# A nanobody against a MoaD/ThiS family protein

The target, a MoaD/ThiS family protein from Methanosarcinaceae: MKIRIRTFAKVKDILGADSFLECQEGTSMKELLKALRERAGKSEDQLFSRDGDLHSNLVLMMNGARIYEEDIDSLILAEGDEITLFSPVSGG

The starting nanobody (VHH): QVQLVESGGGLVQPRGSLRLSCAASGFTSPGWMVSWYRQAPGKEREMVSTILIGDGDINYSDSVKGRFTISRDNAKNTVYLHMNSLKPEDTAVYYCNAVSRDVNPWGQGTQVTVSS

Predicted complex (target, then binder):
Amino acid sequence: MKIRIRTFAKVKDILGADSFLECQEGTSMKELLKALRERAGKSEDQLFSRDGDLHSNLVLMMNGARIYEEDIDSLILAEGDEITLFSPVSGG
Amino acid sequence: QVQLVESGGGLVQPRGSLRLSCAASGFTSPGWMVSWYRQAPGKEREMVSTILIGDGDINYSDSVKGRFTISRDNAKNTVYLHMNSLKPEDTAVYYCNAVSRDVNPWGQGTQVTVSS
């Protein structure tokens, strides 16, 4: 299945502005975030803590709804889901 | 707390134009993402356009690219959606959404109807 990934500002420089992730049906949000961490490569520390969690200053959304850290473990993705990731604080 | 009020919806003929406004009662500093979403009867809500306040980074859905323009008036804390070349499939309730680290308010929506 395909998941659309849209990013803005600094995150765009790391993950690309608009792309797709191909994954297996039943992929979790946690597994998707792990794939994004791998895509970030050497820049992963800008987006993820050493434990693999998104930094708390990042905003994660799915289909227009804000996703909070406590909900990540329970979410399963579906075909055509749209993920948005950005930092609300502009560096200037 | 931040409240969003949409306005500018209405009935318009095909190929017509309309400007939607999203006014913030307590709109704040850079770092907010402000988006327009729409929901047609029987369909899921979909993103139309997004602007990141401060940075000015903008995105459009493929269905509206080239026809719609999102902009911001810094003096009025208002985000606009300029809709041109309107089509019947643009008929929907349009919602303003804003997101920051702490809050994710939604407006109540404004109806746009493109007559056949």

The site was a hydrophobic strand surface of the target, formed by F8, M61, T84 and F86 and covered by binder M33, L52 and V99. At one edge, binder D57 and D62 formed salt bridges with target K12 and R4. At another, CDR3 lay against target R66 and P88.

All structures and effects on binding described here were computed, not measured. Numbering is sequential along each chain rather than by an antibody scheme, and every substitution is in the binder.

## N104Q

In CDR3, N104 packed against target R66. Lengthening it to glutamine left the ranking about the same. Q104 hydrogen-bonded to the target's G64 backbone instead, apparently an even trade.

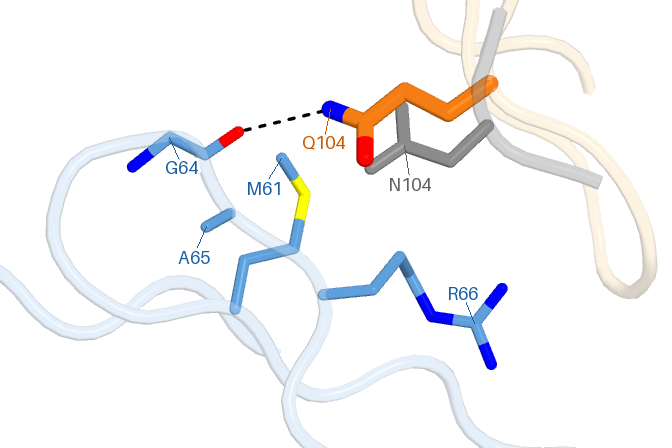
N104Q near target G64 and R66, with the old side chain gray, the new one orange and target residues blue. Here and below, any dashes link polar atoms that lie close in one sampled model; some don't hold up in repeat predictions, and the text doesn't count them.

## R101H

R101, also in CDR3, lay against target P88 and made a backbone hydrogen bond to R66. With histidine, the modelled interface held level. H101 kept that bond and exchanged P88 for contacts with target S56 and N57.

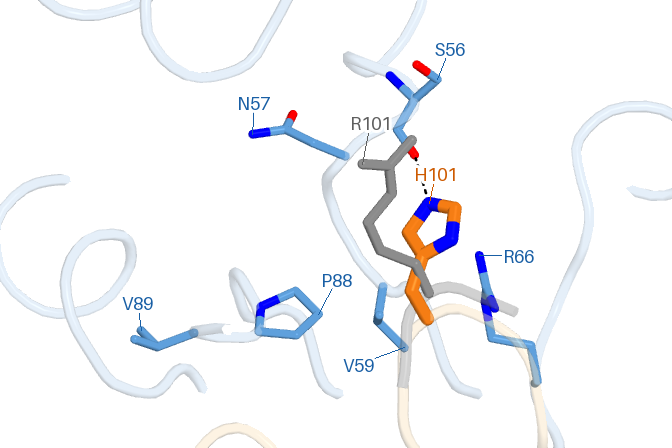
R101H with target S56, N57, R66 and P88.

## L52T

The CDR2 leucine packed against target F8, A9 and F86. The threonine variant ranked far worse, and its placement on the target was uncertain. A shorter, more polar side chain probably could not cover these aromatic rings.

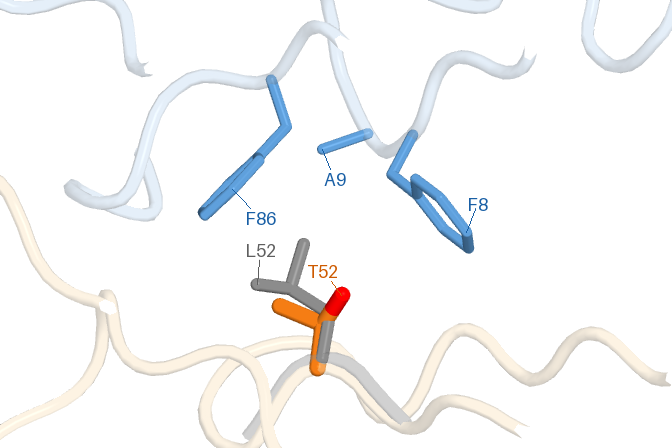
L52T, laid onto the earlier pose, with target F8, A9 and F86.

## M33I/S100L

M33 in CDR1 rested on target F8, T84 and F86, while S100 in CDR3 grazed V59, R66 and P88. The modelled interface deteriorated, with no reliable binding mode. Branched isoleucine may have fitted less well than flexible methionine, but the leucine could also have been responsible.

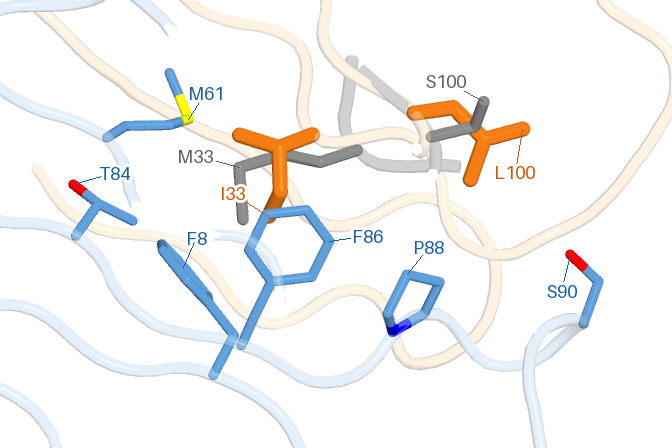
M33I/S100L with target F8, T84, F86 and P88.

## S100R

Here the same lightly engaged serine became arginine, and the ranking hardly moved. R100 only brushed target G92, and binder N97 gained a hydrogen bond to the target's G64 backbone, without evident benefit.

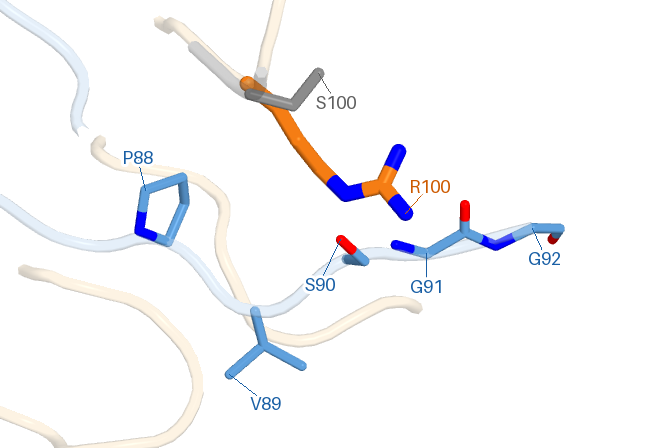
S100R beside target residues P88 to G92.

## L52D/S100G

Aspartate replaced the leucine on target F8, A9 and F86, and glycine replaced the peripheral S100. This variant ranked worse and found no convincing pose. A carboxylate against phenylalanines was a plausible cause, consistent with L52T, though neither substitution was tested alone.

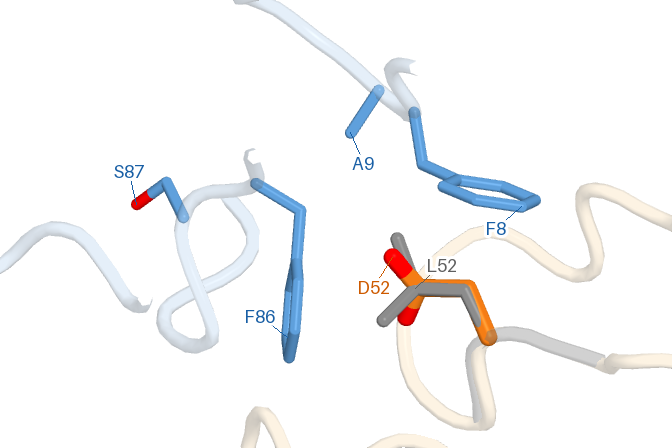
L52D, laid onto the earlier pose, with target F8, A9 and F86.

## G31A/N104G

G31 in CDR1 shared a backbone hydrogen bond with target P88, and N104 touched R66. Changing both made little difference to the ranking. Neither new residue held a contact, and binder V99 left target F86, but binder W32 settled against V59, F86 and P88, perhaps compensating.

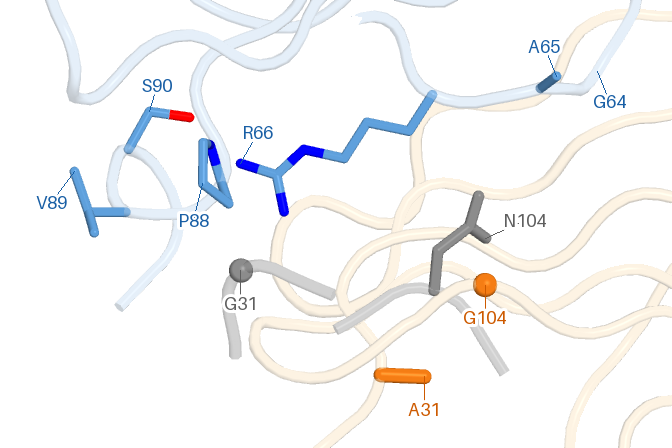
G31A/N104G with target G64, R66 and P88.

## D102N

D102 in CDR3 made only glancing contact with target Y68. Its neutral counterpart ranked similarly. N102 had no persistent partner, so the charge seemed to matter little in this design.

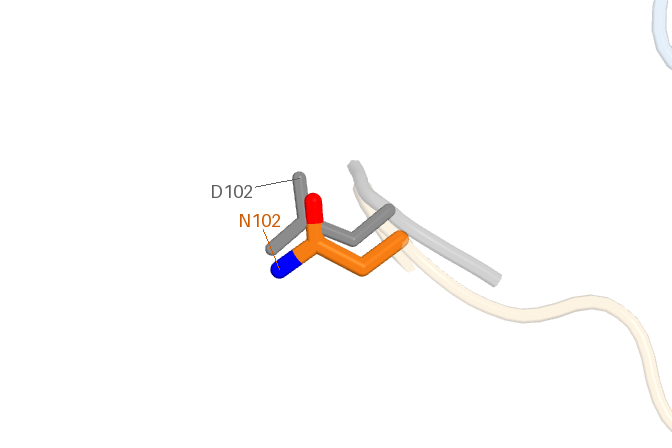
D102N, with no target residue close enough to draw.

## M33R/D102A

Arginine replaced the methionine on target F8, T84 and F86, and alanine replaced the aspartate near Y68. The modelled interface deteriorated sharply, leaving no trustworthy pose. Since D102N had been tolerated, a charge on the hydrophobic patch was the likelier culprit.

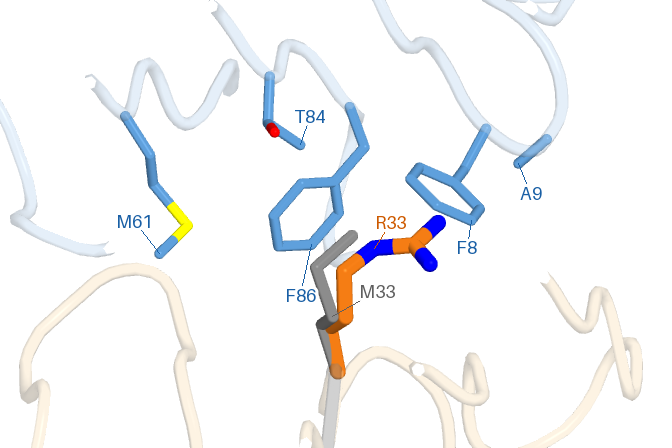
M33R, laid onto the earlier pose, with target F8, T84 and F86.

## R101K

Lysine preserved the charge of the arginine that contacted target R66 and P88. The ranking was essentially unchanged. K101 lost the P88 packing but kept the backbone bond to R66.

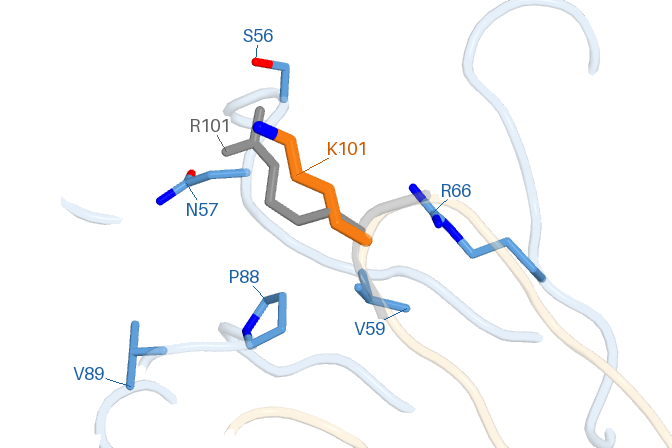
R101K with target R66 and P88.

## R101G

Glycine removed the side chain that lay on target P88. The modelled interface improved greatly, making this the best design so far and the parent of the next variants. The backbone bond to R66 survived, while binder D102 gained a salt bridge to R66, Y37 a hydrogen bond to target E82, and N97 one to the G64 backbone. Because histidine and lysine had changed little, glycine's small size or backbone freedom probably let CDR3 settle differently.

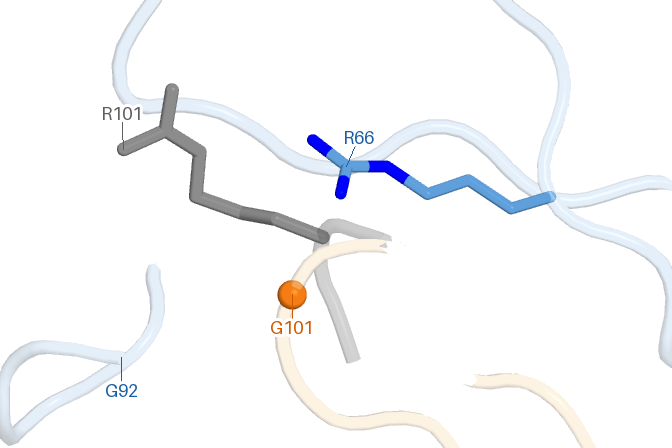
R101G with target R66 and G92, the old binder laid onto the new pose.

## P30T

P30 in CDR1 just reached target G91. With threonine there, the design ranked far worse. T30 brushed V89 and G91, binder D102 switched to a backbone bond with target Y68, and binder N104 packed on R66. These small shifts did not explain so large a drop.

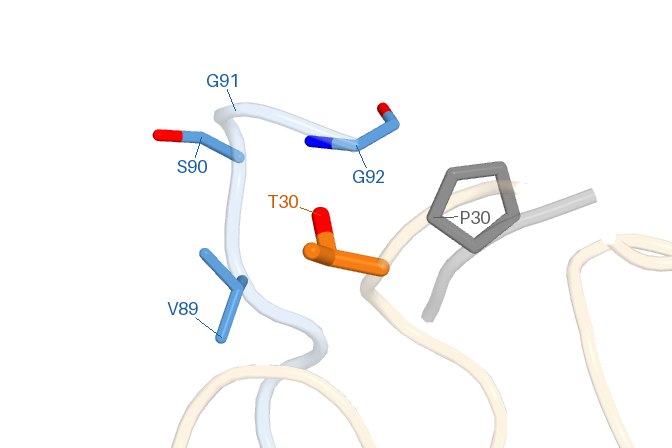
P30T beside target residues V89 to G92.

## G56D

Binder G56 in CDR2 had no steady partner on the target. Aspartate neither helped nor hurt the ranking. It too stayed clear of the target, which probably explained the tolerance.

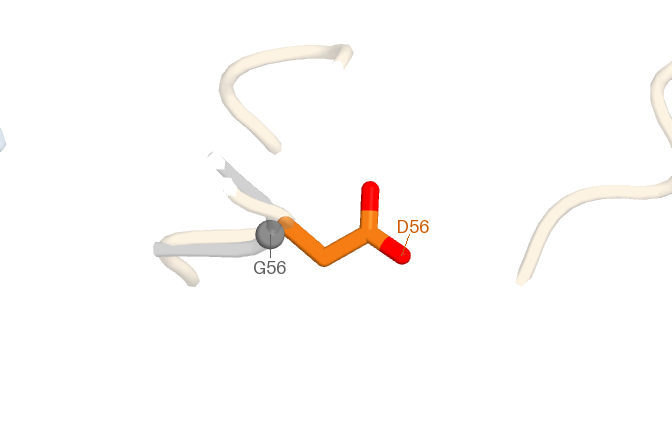
G56D, with no target residue within drawing range.

## S100D/G101R

S100 by now had no steady contact, and G101 bonded to target R66 through its backbone. Introducing aspartate and restoring arginine made the modelled interface deteriorate severely. D100 barely reached the target, and binder Y37, N97 and D102 lost the interactions gained with R101G. The reversal fitted a need for glycine, although D100 may have contributed.

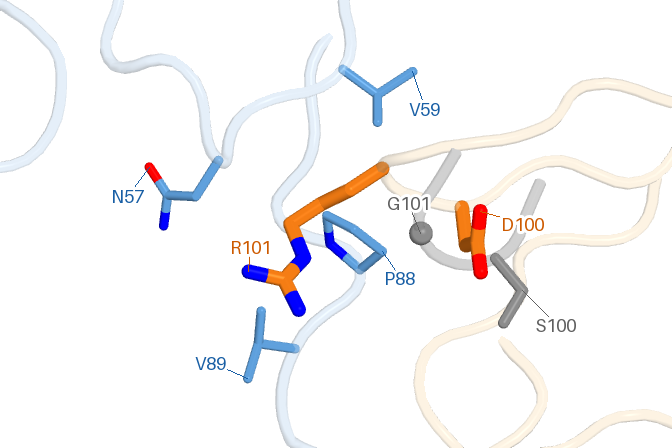
S100D/G101R with target N57, V59 and P88, the old binder laid onto the new pose.

## D55F/N97S

D55 in CDR2 skimmed target A9 and V89, and N97 in CDR3 hydrogen-bonded to the G64 backbone. The pair ranked far worse. F55 packed against target A9, P88, V89 and S90, but S97 scarcely reached G64, and hydrogen bonds from binder Y37, D102 and N104 disappeared. Either the serine was too short or the phenylalanine shifted the binder, or both.

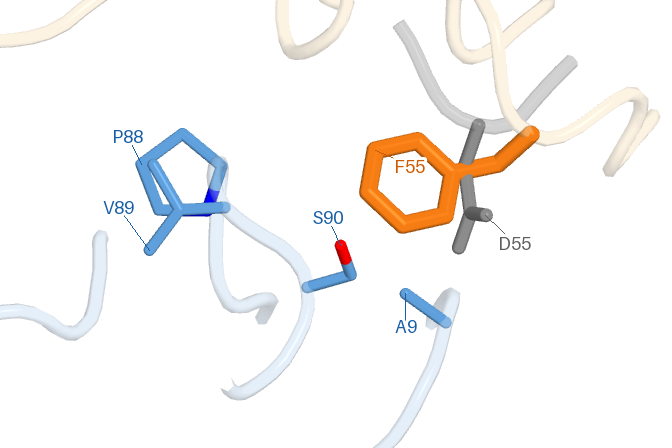
D55F with target A9, P88, V89 and S90.

## V103G

V103 in CDR3 made no lasting target contact. Glycine left the modelled interface about as good as before. It made no contact either, and binder G101 and D102 lost their interactions with target R66 and Y68, suggesting that these were dispensable.

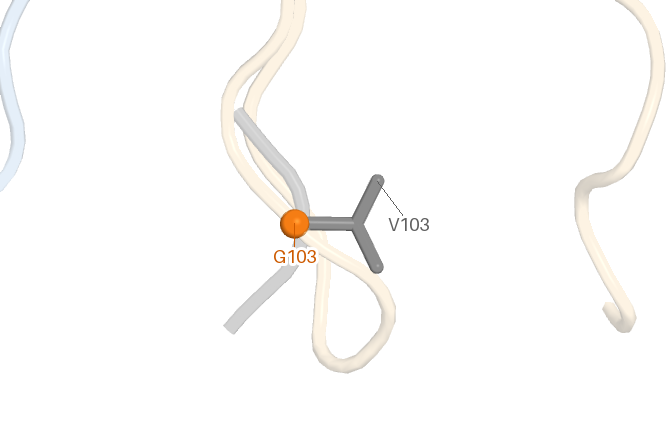
V103G, with no target residue near enough to show.

## S29G/G101E

S29 in CDR1 stood clear of the target, while G101 made its backbone bond to R66. This variant ranked much worse. E101 kept the bond and packed on target P88, but binder Y37 lost E82 and D102 lost R66 and Y68. A side chain at 101 again seemed unwelcome, although S29G was not tested separately.

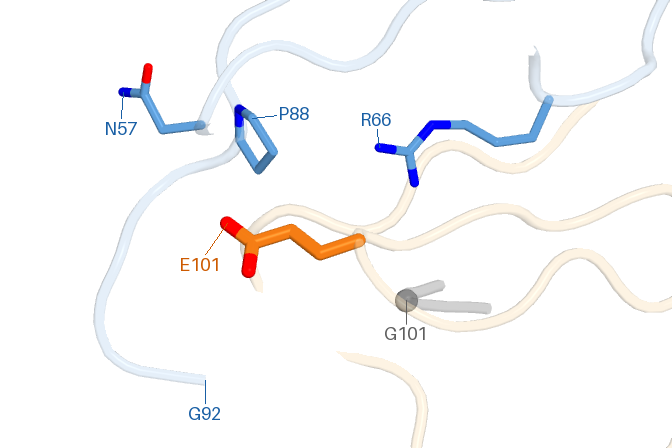
G101E with target N57, R66, P88 and G92.

## P30L/V103G

Leucine replaced the proline near target G91, and glycine replaced the non-contacting V103. The modelled interface improved, and both substitutions were kept. Neither new residue held a target contact. Binder V99 gained packing on target R66, while G101 and D102 lost their interactions as with V103G alone. That single substitution had been neutral, pointing to L30 or the combination, but the contacts did not explain why leucine succeeded where threonine had failed.

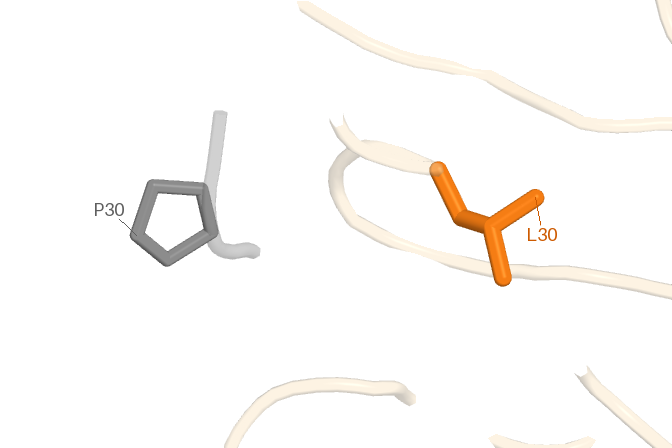
P30L, the old binder laid onto the new pose, with no target residue close enough to draw.

## The final design

The best design overall carried P30L/R101G/V103G: QVQLVESGGGLVQPRGSLRLSCAASGFTSLGWMVSWYRQAPGKEREMVSTILIGDGDINYSDSVKGRFTISRDNAKNTVYLHMNSLKPEDTAVYYCNAVSGDGNPWGQGTQVTVSS

It ranked far better than the start, and its interface was predicted with confidence.

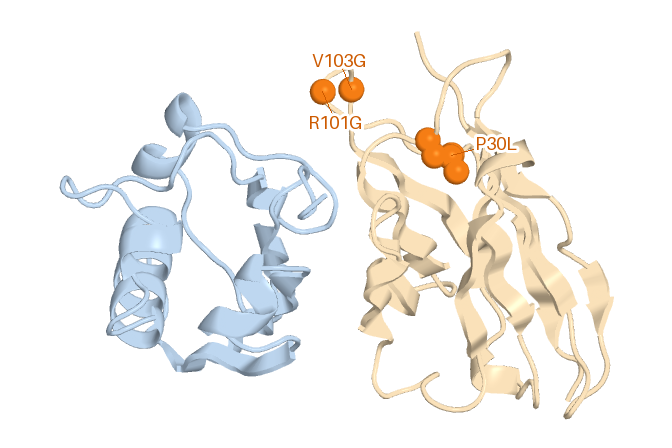
The final complex, target pale blue and binder pale orange, with side chains that differ from the start as orange spheres.

## What this target wants

The predictions favored hydrophobic cover for the target's strand surface: binder M33 on F8, T84 and F86, L52 on F86, V99 on M61 and F86, and W32 on V59, F86 and P88. Around this lay polar contacts, with binder D57 and D62 paired with target K12 and R4, and binder Y37, N97 and N104 hydrogen-bonded to the G64 backbone. Of these, only position 104 was shown to tolerate change.

Away from the core, the predictions favored glycine at binder 101, and leucine at 30 alongside glycine at 103. They argued against threonine at 30 or 52 and, less directly, against charge at 33 or 52, branching at 33, and a long side chain back at 101. Extra contacts at the rim did not by themselves predict stronger binding.